# Editing a minibinder against a bacterial RNA methyltransferase

The target is an RNA methyltransferase from bacteria, possibly a single domain of the protein.

Target sequence: MVVKSQIKLIKSLHLKKNRQLHGRFIVEGLKGIQEALSNGLIPYMLCTSSSDFEAVHGLDVPVEKITHAELSQMSALKNPNGFLGVFQIPKPPSIDFSDWILALDGLQDPGNLGTIIRLCDWFGLRHILCSENTVDAYNPKVVQATMGSIGRVHLHYVDLAASLATAPLEVVGTFMEGQSISSSKFCAPGILIMGNEGQGISKEIAALVSQKVSIPAHQTATTESLNVASAAGIALYEIRRSTS

Starting binder, 63 residues: MRYFFIATWSDSLLRRAVKLMIRRARRRGYRDPVDFVEFVFKNGDPEDREIFLRAFRRVLREQ

Backbone model:
């Protein structure tokens, strides 16, 4: 049984300030909830409008029955998918610097961040350093776009310039005017930086880069830039291929 | 505010970070790398700053 005050609280988690205040975030869909539970994220409340008793039983935690109307009030989705969970926002673990780390300098689009989190999961990167003005990873749109990876990749919101200056790893930046990544050498794990969708890597962060790389456009290309999540995927693939 | 829980770093990790920070300071035109540490930690945790400064002085003496 879900009461009106609980519906109000869950709806409030669409706003960043309330996610921060309560330390909670929303996951929608059976698969995303299963992934969150299997990765040890702590549920505050699980709700369903579904009559699929086998799916509910398979979660092996208490699930509150709600109406479709109640789910629609709380959901970030235009067409809710029958399951909604509220989880505690985890504290990221310490970084041991044994492998590649991704850094994000002012990334704004929730879809790009969700895709990048999924890419880090795919390529085995455990840690992302985010500038404080980077879009909140626990935004419901980001969480949906990670397709479950949110529970396996650790987000660190930090003073990025200070963090990069103190880091015990070399800093590799993606720039239009860098050496082609396919001809670049990566002798040891480093920190790969991806920039803002419109402005790229800020001047302050660029000054901390020791190696500039690029993904060259074909000579006939007319587009002005490559999507940052696409660029991250290409860069991560090249890094893993060249060091395997 | 802590950046990386620097107090828990091994001596070898801390020395690597200090050597990289010296190179970063030199590329940025700092005559005294300690000034770069002060700049970097101006809004940071004072304990982390002292850990780095002590390691900085040790590394510089070895040169």
């Amino acid at each position: 049984m879900v009461v009106k005050s609980q519906i109000k609280l869950i709806k409030s988690l669409h706003l960043k300030k309330n996610r921060q205040l309560h330390g909670r975030f929303i996951v929608e869909g059976l698969k995303g909830i299963q992934e969150a539970l299997s990765n040890g994220l702590i549920p505050y409340m699980l709700c369903t409008s579904s009559s699929d008793f086998e799916a509910v039983h398979g979660l092996d935690v208490p699930v509150e029955k709600i109406t479709h109307a109640e789910l629609s009030q709380m959901s970030a989705l235009k067409n809710p998918n029958g399951f909604l969970g509220v989880f505690q926002i985890p504290k990221p673990p310490s970084i041991d610097f044994s492998d590649w780390i991704l850094a994000l300098d002012g990334l704004q689009d929730p879809g790009n961040l969700g895709t990048i989190i999924r890419l880090c999961d795919w390529f085995g990167l455990r840690h992302i350093l985010c500038s404080e003005n980077t879009v909140d990873a626990y935004n419901p749109k980001v969480v949906q776009a990670t397709m479950g990876s949110i529970g396996r990749v650790h987000l660190h919101y930090v003073d990025l310039a200070a963090s990069l200056a103190t880091a015990p790893l070399e800093v590799v930046g993606t720039f239009m005017e860098g050496q082609s990544i396919s001809s670049s050498k990566f002798c040891a794990p480093g920190i790969l930086i991806m920039g803002n969708e419109g402005q790229g890597i800020s001047k302050e962060i660029a000054a901390l880069v020791s190696q500039k790389v690029s993904i060259p456009a074909h000579q006939t290309a007319t587009t002005e830039s490559l999507n940052v999540a696409s660029a991250a995927g290409i860069a991560l693939y090249e890094i893993r291929r060249s060091t395997s | 505010m802590r950046y990386f829980f620097i107090a828990t770093w091994s001596d070898s990790l801390l020395r690597r970070a200090v050597k990289l920070m010296i190179r970063r300071a030199r590329r940025r035109g700092y005559r005294d790398p300690v000034d770069f540490v002060e700049f970097v930690f101006k809004n940071g945790d004072p304990e982390d700053r002292e850990i780095f400064l002590r390691a900085f002085r040790r590394v510089l003496r070895e040169q």

All structures and outcomes here are computed rather than measured, so read every effect on binding as a prediction.

## The binder's helices and the surface around target Pro168

Step 1 makes the edit L20F in the binder's first helix, where Leu20 rests against the target's loop residues Pro168 and Leu169. The variant ranks lower than the starting design, which remains the running best. Phe20 keeps both contacts and also reaches target Glu170, so the contacts alone do not explain the drop. A rigid ring may simply fit this loop less comfortably than leucine does.

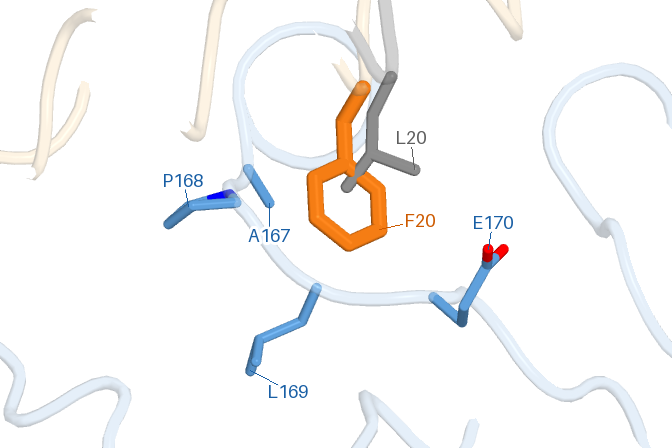
L20F beside target Ala167, Pro168, Leu169 and Glu170, with the old side chain in gray, the new one in orange and the target's residues in blue. Throughout, dashed lines are the polar contacts of just the one model drawn; the description keeps to bonds found in a majority of the models.

Step 2 tries F4L+F36D. Phe4, in the binder's opening loop, lies among target Ile95, Phe97, Leu129, Ser163 and Ala167, while Phe36 in the second helix touches target Ala165. The modelled interface deteriorates sharply, and neither edit is kept.

Leu4 no longer reaches target Leu129 or Ala167, and Asp36 makes no lasting contact. Binder Arg24 also loses its hydrogen bond to the backbone of target Ala167, and binder Arg28 parts from target Ala207. Both an underfilled hydrophobic patch and a charge placed near a nonpolar surface could contribute, but this step cannot separate them.

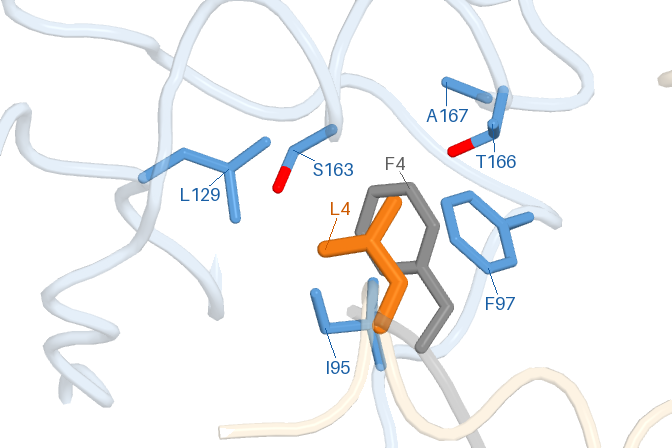
F4L among target Ile95, Phe97, Leu129, Ser163 and Ala167.

Step 3 is L20K+F52M, changing the leucine beside target Pro168 and Leu169 and a third-helix phenylalanine that touches target Thr166. The predicted effect is strongly negative, and the starting design stays. The binder can no longer be placed reliably, so there are no new contacts to interpret. Burying lysine's charge is a plausible cost, though the loss of the Phe52 ring may matter too.

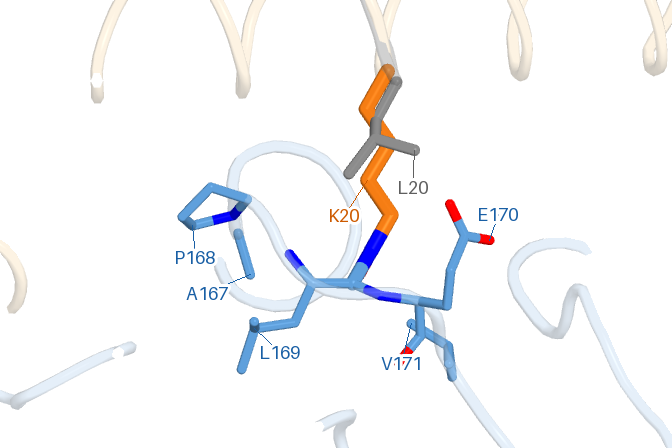
L20K with the target stretch from Ala167 to Val171.

In step 4, M21V replaces a first-helix methionine that lies against target Ala165 and Thr166. This variant ranks far lower and is dropped. Val21 only grazes those residues, and binder Phe52 loses its contact with Thr166. Valine branches right next to the backbone, which suits helices poorly and may disturb the way neighbouring side chains settle.

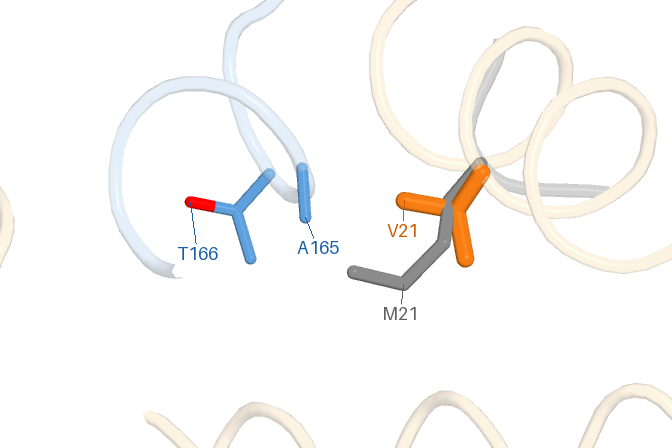
M21V next to target Ala165 and Thr166.

Step 5, A17M, lengthens a first-helix side chain that sits against target Pro168. The modelled interface deteriorates greatly, leaving the running best unchanged. No dependable bound arrangement emerges. The helix probably passes so close to the proline that there is room for little more than alanine's methyl group.

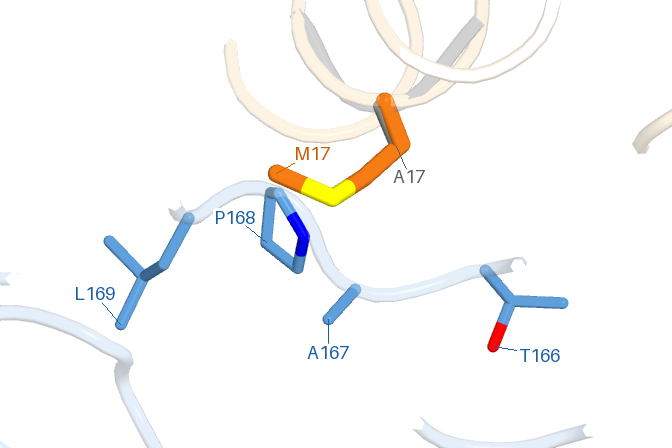
A17M laid onto the earlier design's pose, with target Thr166, Ala167, Pro168 and Leu169.

Step 6 combines M21A+F41L. Binder Met21 touches target Ala165 and Thr166, and Phe41 in the second helix also meets Thr166. The predicted effect is positive, and this pair of edits enters the running best.

Ala21 makes only glancing contact with target Ala165, while Leu41 keeps the contact with Thr166. These contacts offer no obvious reason for the gain, and neither edit can take the credit alone. Smaller, helix-friendly residues may let the two helices settle better. The comparison with step 4 suggests that valine's problem is its shape more than its short reach, although the edit at position 41 complicates that reading.

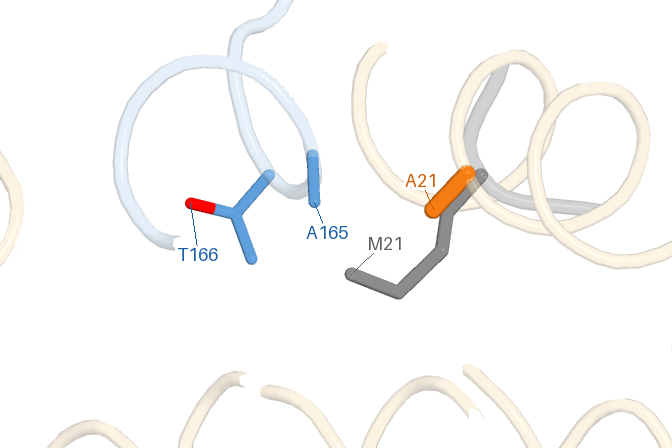
M21A next to target Ala165 and Thr166.

Step 7 applies A17K to the new running best, again replacing the alanine that faces target Pro168. It ranks far lower, so Ala17 stays. As with methionine, the binder's position on the target becomes uncertain. That a neutral and a charged long side chain behave alike points to size as the shared problem.

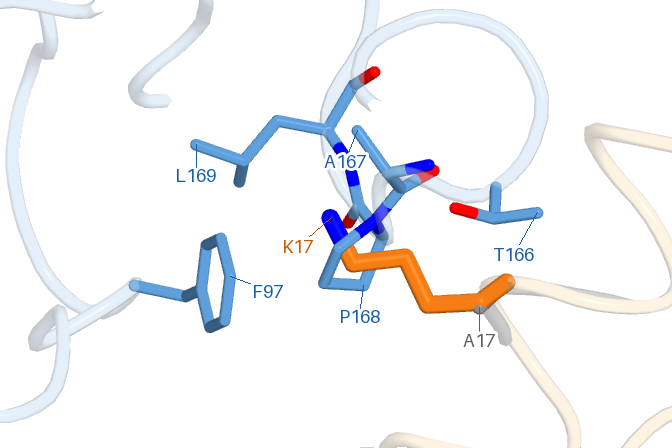
A17K laid onto the earlier design's pose, with target Phe97 and Thr166 through Leu169.

Step 8 makes two conservative edits in the first helix, R16K+R23K. In the running best, Arg16 touches target Pro168 and hydrogen-bonds to its backbone, and Arg23 forms a salt bridge with target Glu170. The predicted effect is about neutral, and both arginines are retained.

Lys16 reproduces the arginine's interactions, but Lys23 has no stable partner, and binder Met1 loses a contact with target Val158. The salt bridge therefore seems to contribute little, as is common where water competes for charged groups.

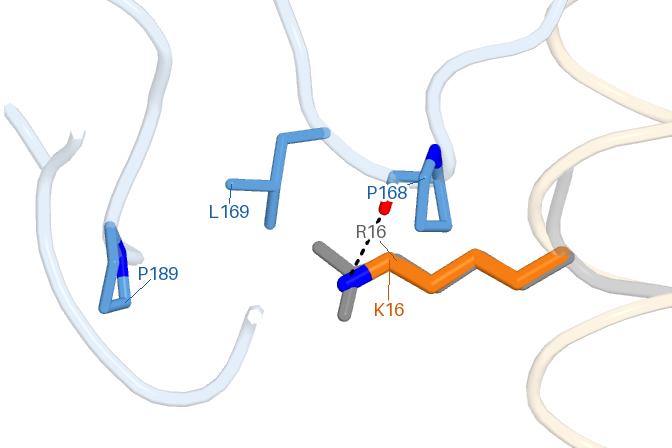
R16K near target Pro168, Leu169 and Pro189.

## The opening loop and the patches at target Phe97 and Thr166

Step 9 introduces I6Y in the binder's opening loop, where Ile6 has no consistent contact with the target. The modelled interface improves, and the edit is carried forward with M21A+F41L. Tyr6 lies against target Thr166 and forms a hydrogen bond with it. The longer aromatic side chain probably spans a gap that isoleucine leaves open, though this step alone cannot distinguish the ring's contribution from the hydrogen bond's.

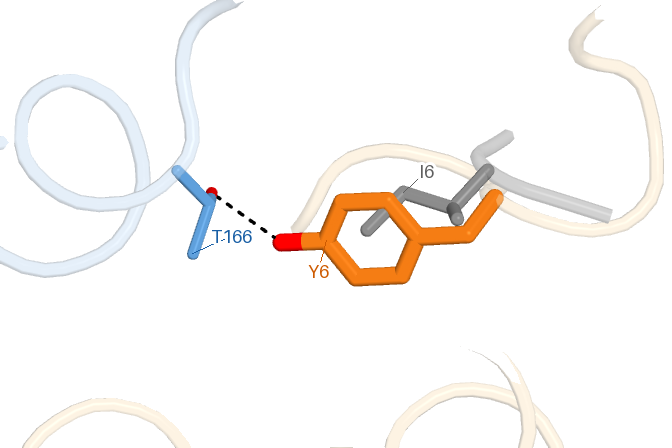
I6Y beside target Thr166.

Step 10 is W9M+L13Q. Trp9 in the loop and Leu13 in the first helix each touch both Phe97 and Pro168 of the target. The predicted effect is large and negative, so the pair is discarded.

Met9 still meets both residues, but Gln13 keeps only Pro168. The loop's contacts also shift: binder Phe4 leaves target Ile95 and Phe97 and picks up Ala162, binder Tyr3 no longer rests on target Asp159, and binder Thr8 meets target Ser94. Trp9 and Leu13 probably form a hydrophobic cluster that helps position the loop, and either edit could be what unsettles it.

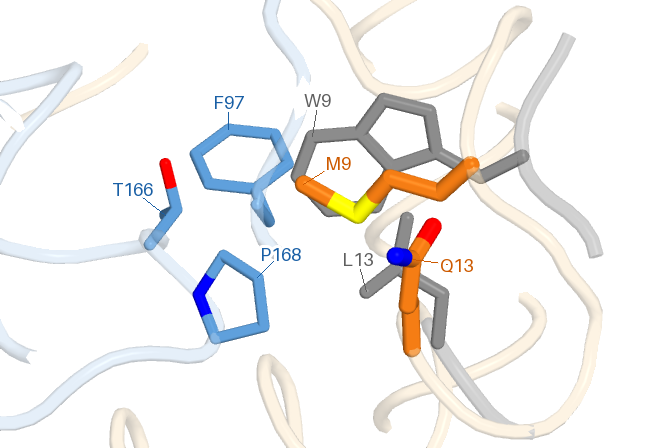
W9M+L13Q with target Phe97, Thr166 and Pro168.

Step 11 makes the single edit F4I, at the ring that contacts target Ile95, Phe97, Leu129, Ser163 and Ala167. The design ranks lower than the running best, and Phe4 is kept. Ile4 reaches only Ile95. Leucine also loses contacts here in step 2, so hydrophobicity alone appears insufficient, and the site seems to need phenylalanine's length and broad face.

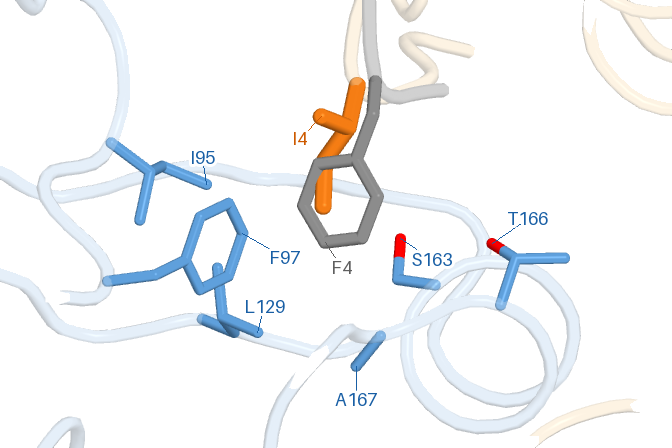
F4I among target Ile95, Phe97, Leu129, Ser163 and Ala167.

In step 12, L41I exchanges the second-helix leucine on target Thr166 for its isomer. The modelled interface deteriorates, and leucine stays. Ile41 merely brushes target Ala162 and Thr166. Both phenylalanine and leucine maintain the Thr166 contact, and both branch farther from the backbone than isoleucine, so the placement of the bulk is the likely difference.

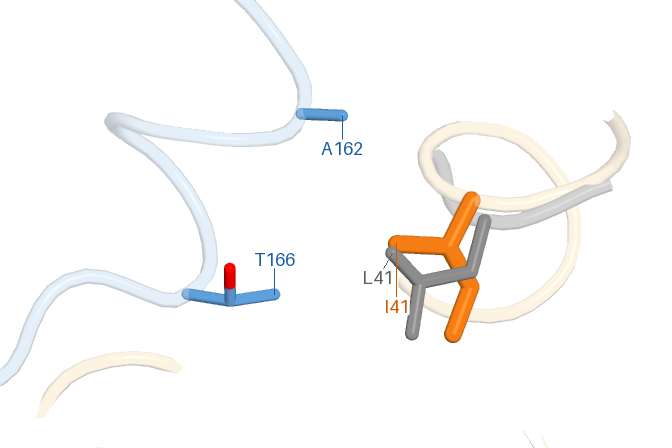
L41I near target Ala162 and Thr166.

## The edge near target Val209, and the contact with target Thr166

Step 13 pairs R27K+P46R. Arg27, late in the first helix, lightly contacts target Leu208, Val209 and Ser210, whereas Pro46 in the third helix has no regular partner on the target. The ranking is essentially unchanged, and the edits are not adopted. Lys27 gains a hydrogen bond to the backbone of target Val209, while Arg46 stays out of the interface. A peripheral hydrogen bond may do little more than replace one to water, though the two edits could also offset each other.

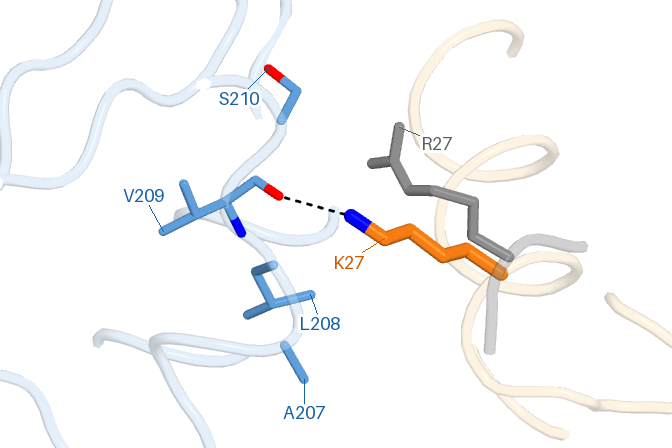
R27K alongside target Ala207, Leu208, Val209 and Ser210.

Step 14, Y6W, replaces the loop tyrosine that both touches and hydrogen-bonds to target Thr166. The modelled interface holds about level, and Tyr6 remains in the running best. Trp6 keeps the contact without the hydrogen bond. This suggests that the gain in step 9 comes largely from laying an aromatic ring on Thr166, unless tryptophan's larger surface makes up for the missing bond.

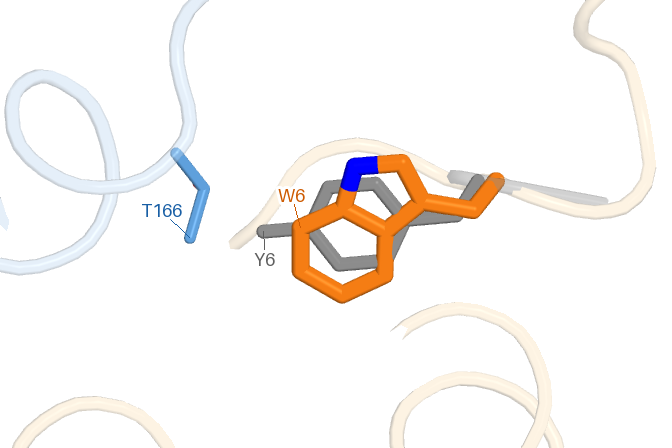
Y6W beside target Thr166.

Step 15 tries R27N, shortening the arginine that skims target Leu208, Val209 and Ser210. Its predicted effect is negative, and Arg27 is retained. Asn27 makes no persistent contact with the target. Since lysine appears tolerated in step 13, length or positive charge may matter here, and asparagine's weaker tendency to form a helix could add to the cost.

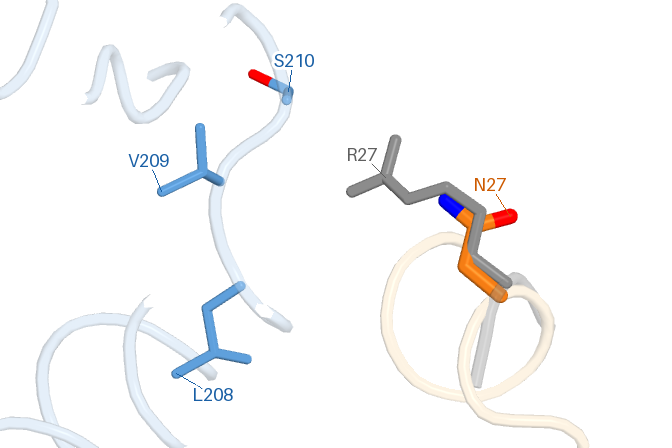
R27N alongside target Leu208, Val209 and Ser210.

Step 16 makes the edit R28Y near the end of the first helix, where Arg28 leans on target Ala207. The variant ranks about level with the running best and is not carried forward. Tyr28 touches target Ala207 and Leu208, and binder Arg24 now reaches Leu208 as well. This edge seems to accept different large side chains without rewarding the added contact.

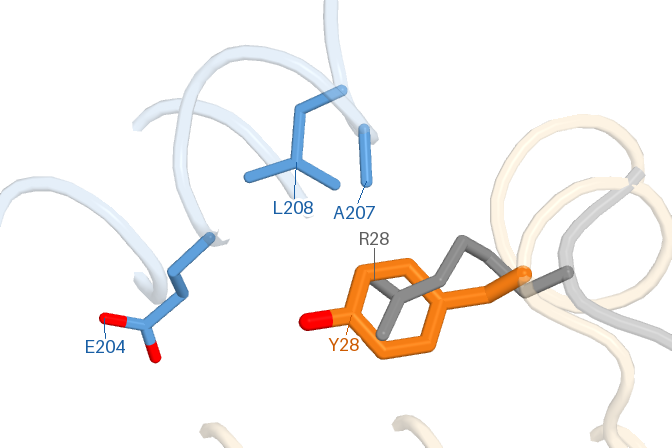
R28Y near target Glu204, Ala207 and Leu208.

## The whole interface

The best design overall is the one from step 9, carrying I6Y+M21A+F41L. It ranks far higher than the starting design, and its interface is predicted with confidence.

Final sequence: MRYFFYATWSDSLLRRAVKLAIRRARRRGYRDPVDFVEFVLKNGDPEDREIFLRAFRRVLREQ

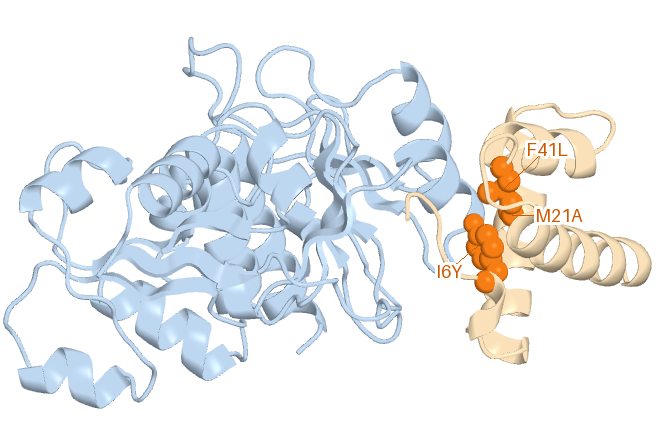
The final complex, with the target in pale blue, the binder in pale orange and the side chains changed by I6Y+M21A+F41L as orange spheres.

The predictions favor a binder that covers target Phe97 and the stretch from Ala162 to Leu169 with closely fitted, mostly nonpolar side chains. Binder position 4 does best with phenylalanine, reaching toward target Leu129. Binder Trp9 and Leu13 are favored as a pair across target Phe97 and Pro168, with a small alanine at position 17 and leucine at 20 against the same proline. Around target Thr166, the preferred binder residues are tyrosine or tryptophan at 6, and leucine at 41 combined with alanine at 21. Binder Phe36, Val40 and Phe52 complete this surface, although their separate contributions are untested.

Polar contacts border this core. Binder Arg24 hydrogen-bonds to the backbone of target Leu164, Ala165, Ala167 and Leu169, and binder Arg2 and Tyr3 hydrogen-bond with target Asp159, the former backbone to backbone. These look worth preserving, though no step edits them. Binder positions 16, 23 and 28 appear more forgiving, and position 27 seems to prefer a long, positively charged side chain.

The predictions argue against long side chains at binder position 17, phenylalanine at 20, smaller aliphatic residues at 4, asparagine at 27, and branching next to the backbone at 21 or 41. They also suggest keeping charged or polar residues out of the hydrophobic positions 13, 20 and 36, although that evidence comes only from paired edits.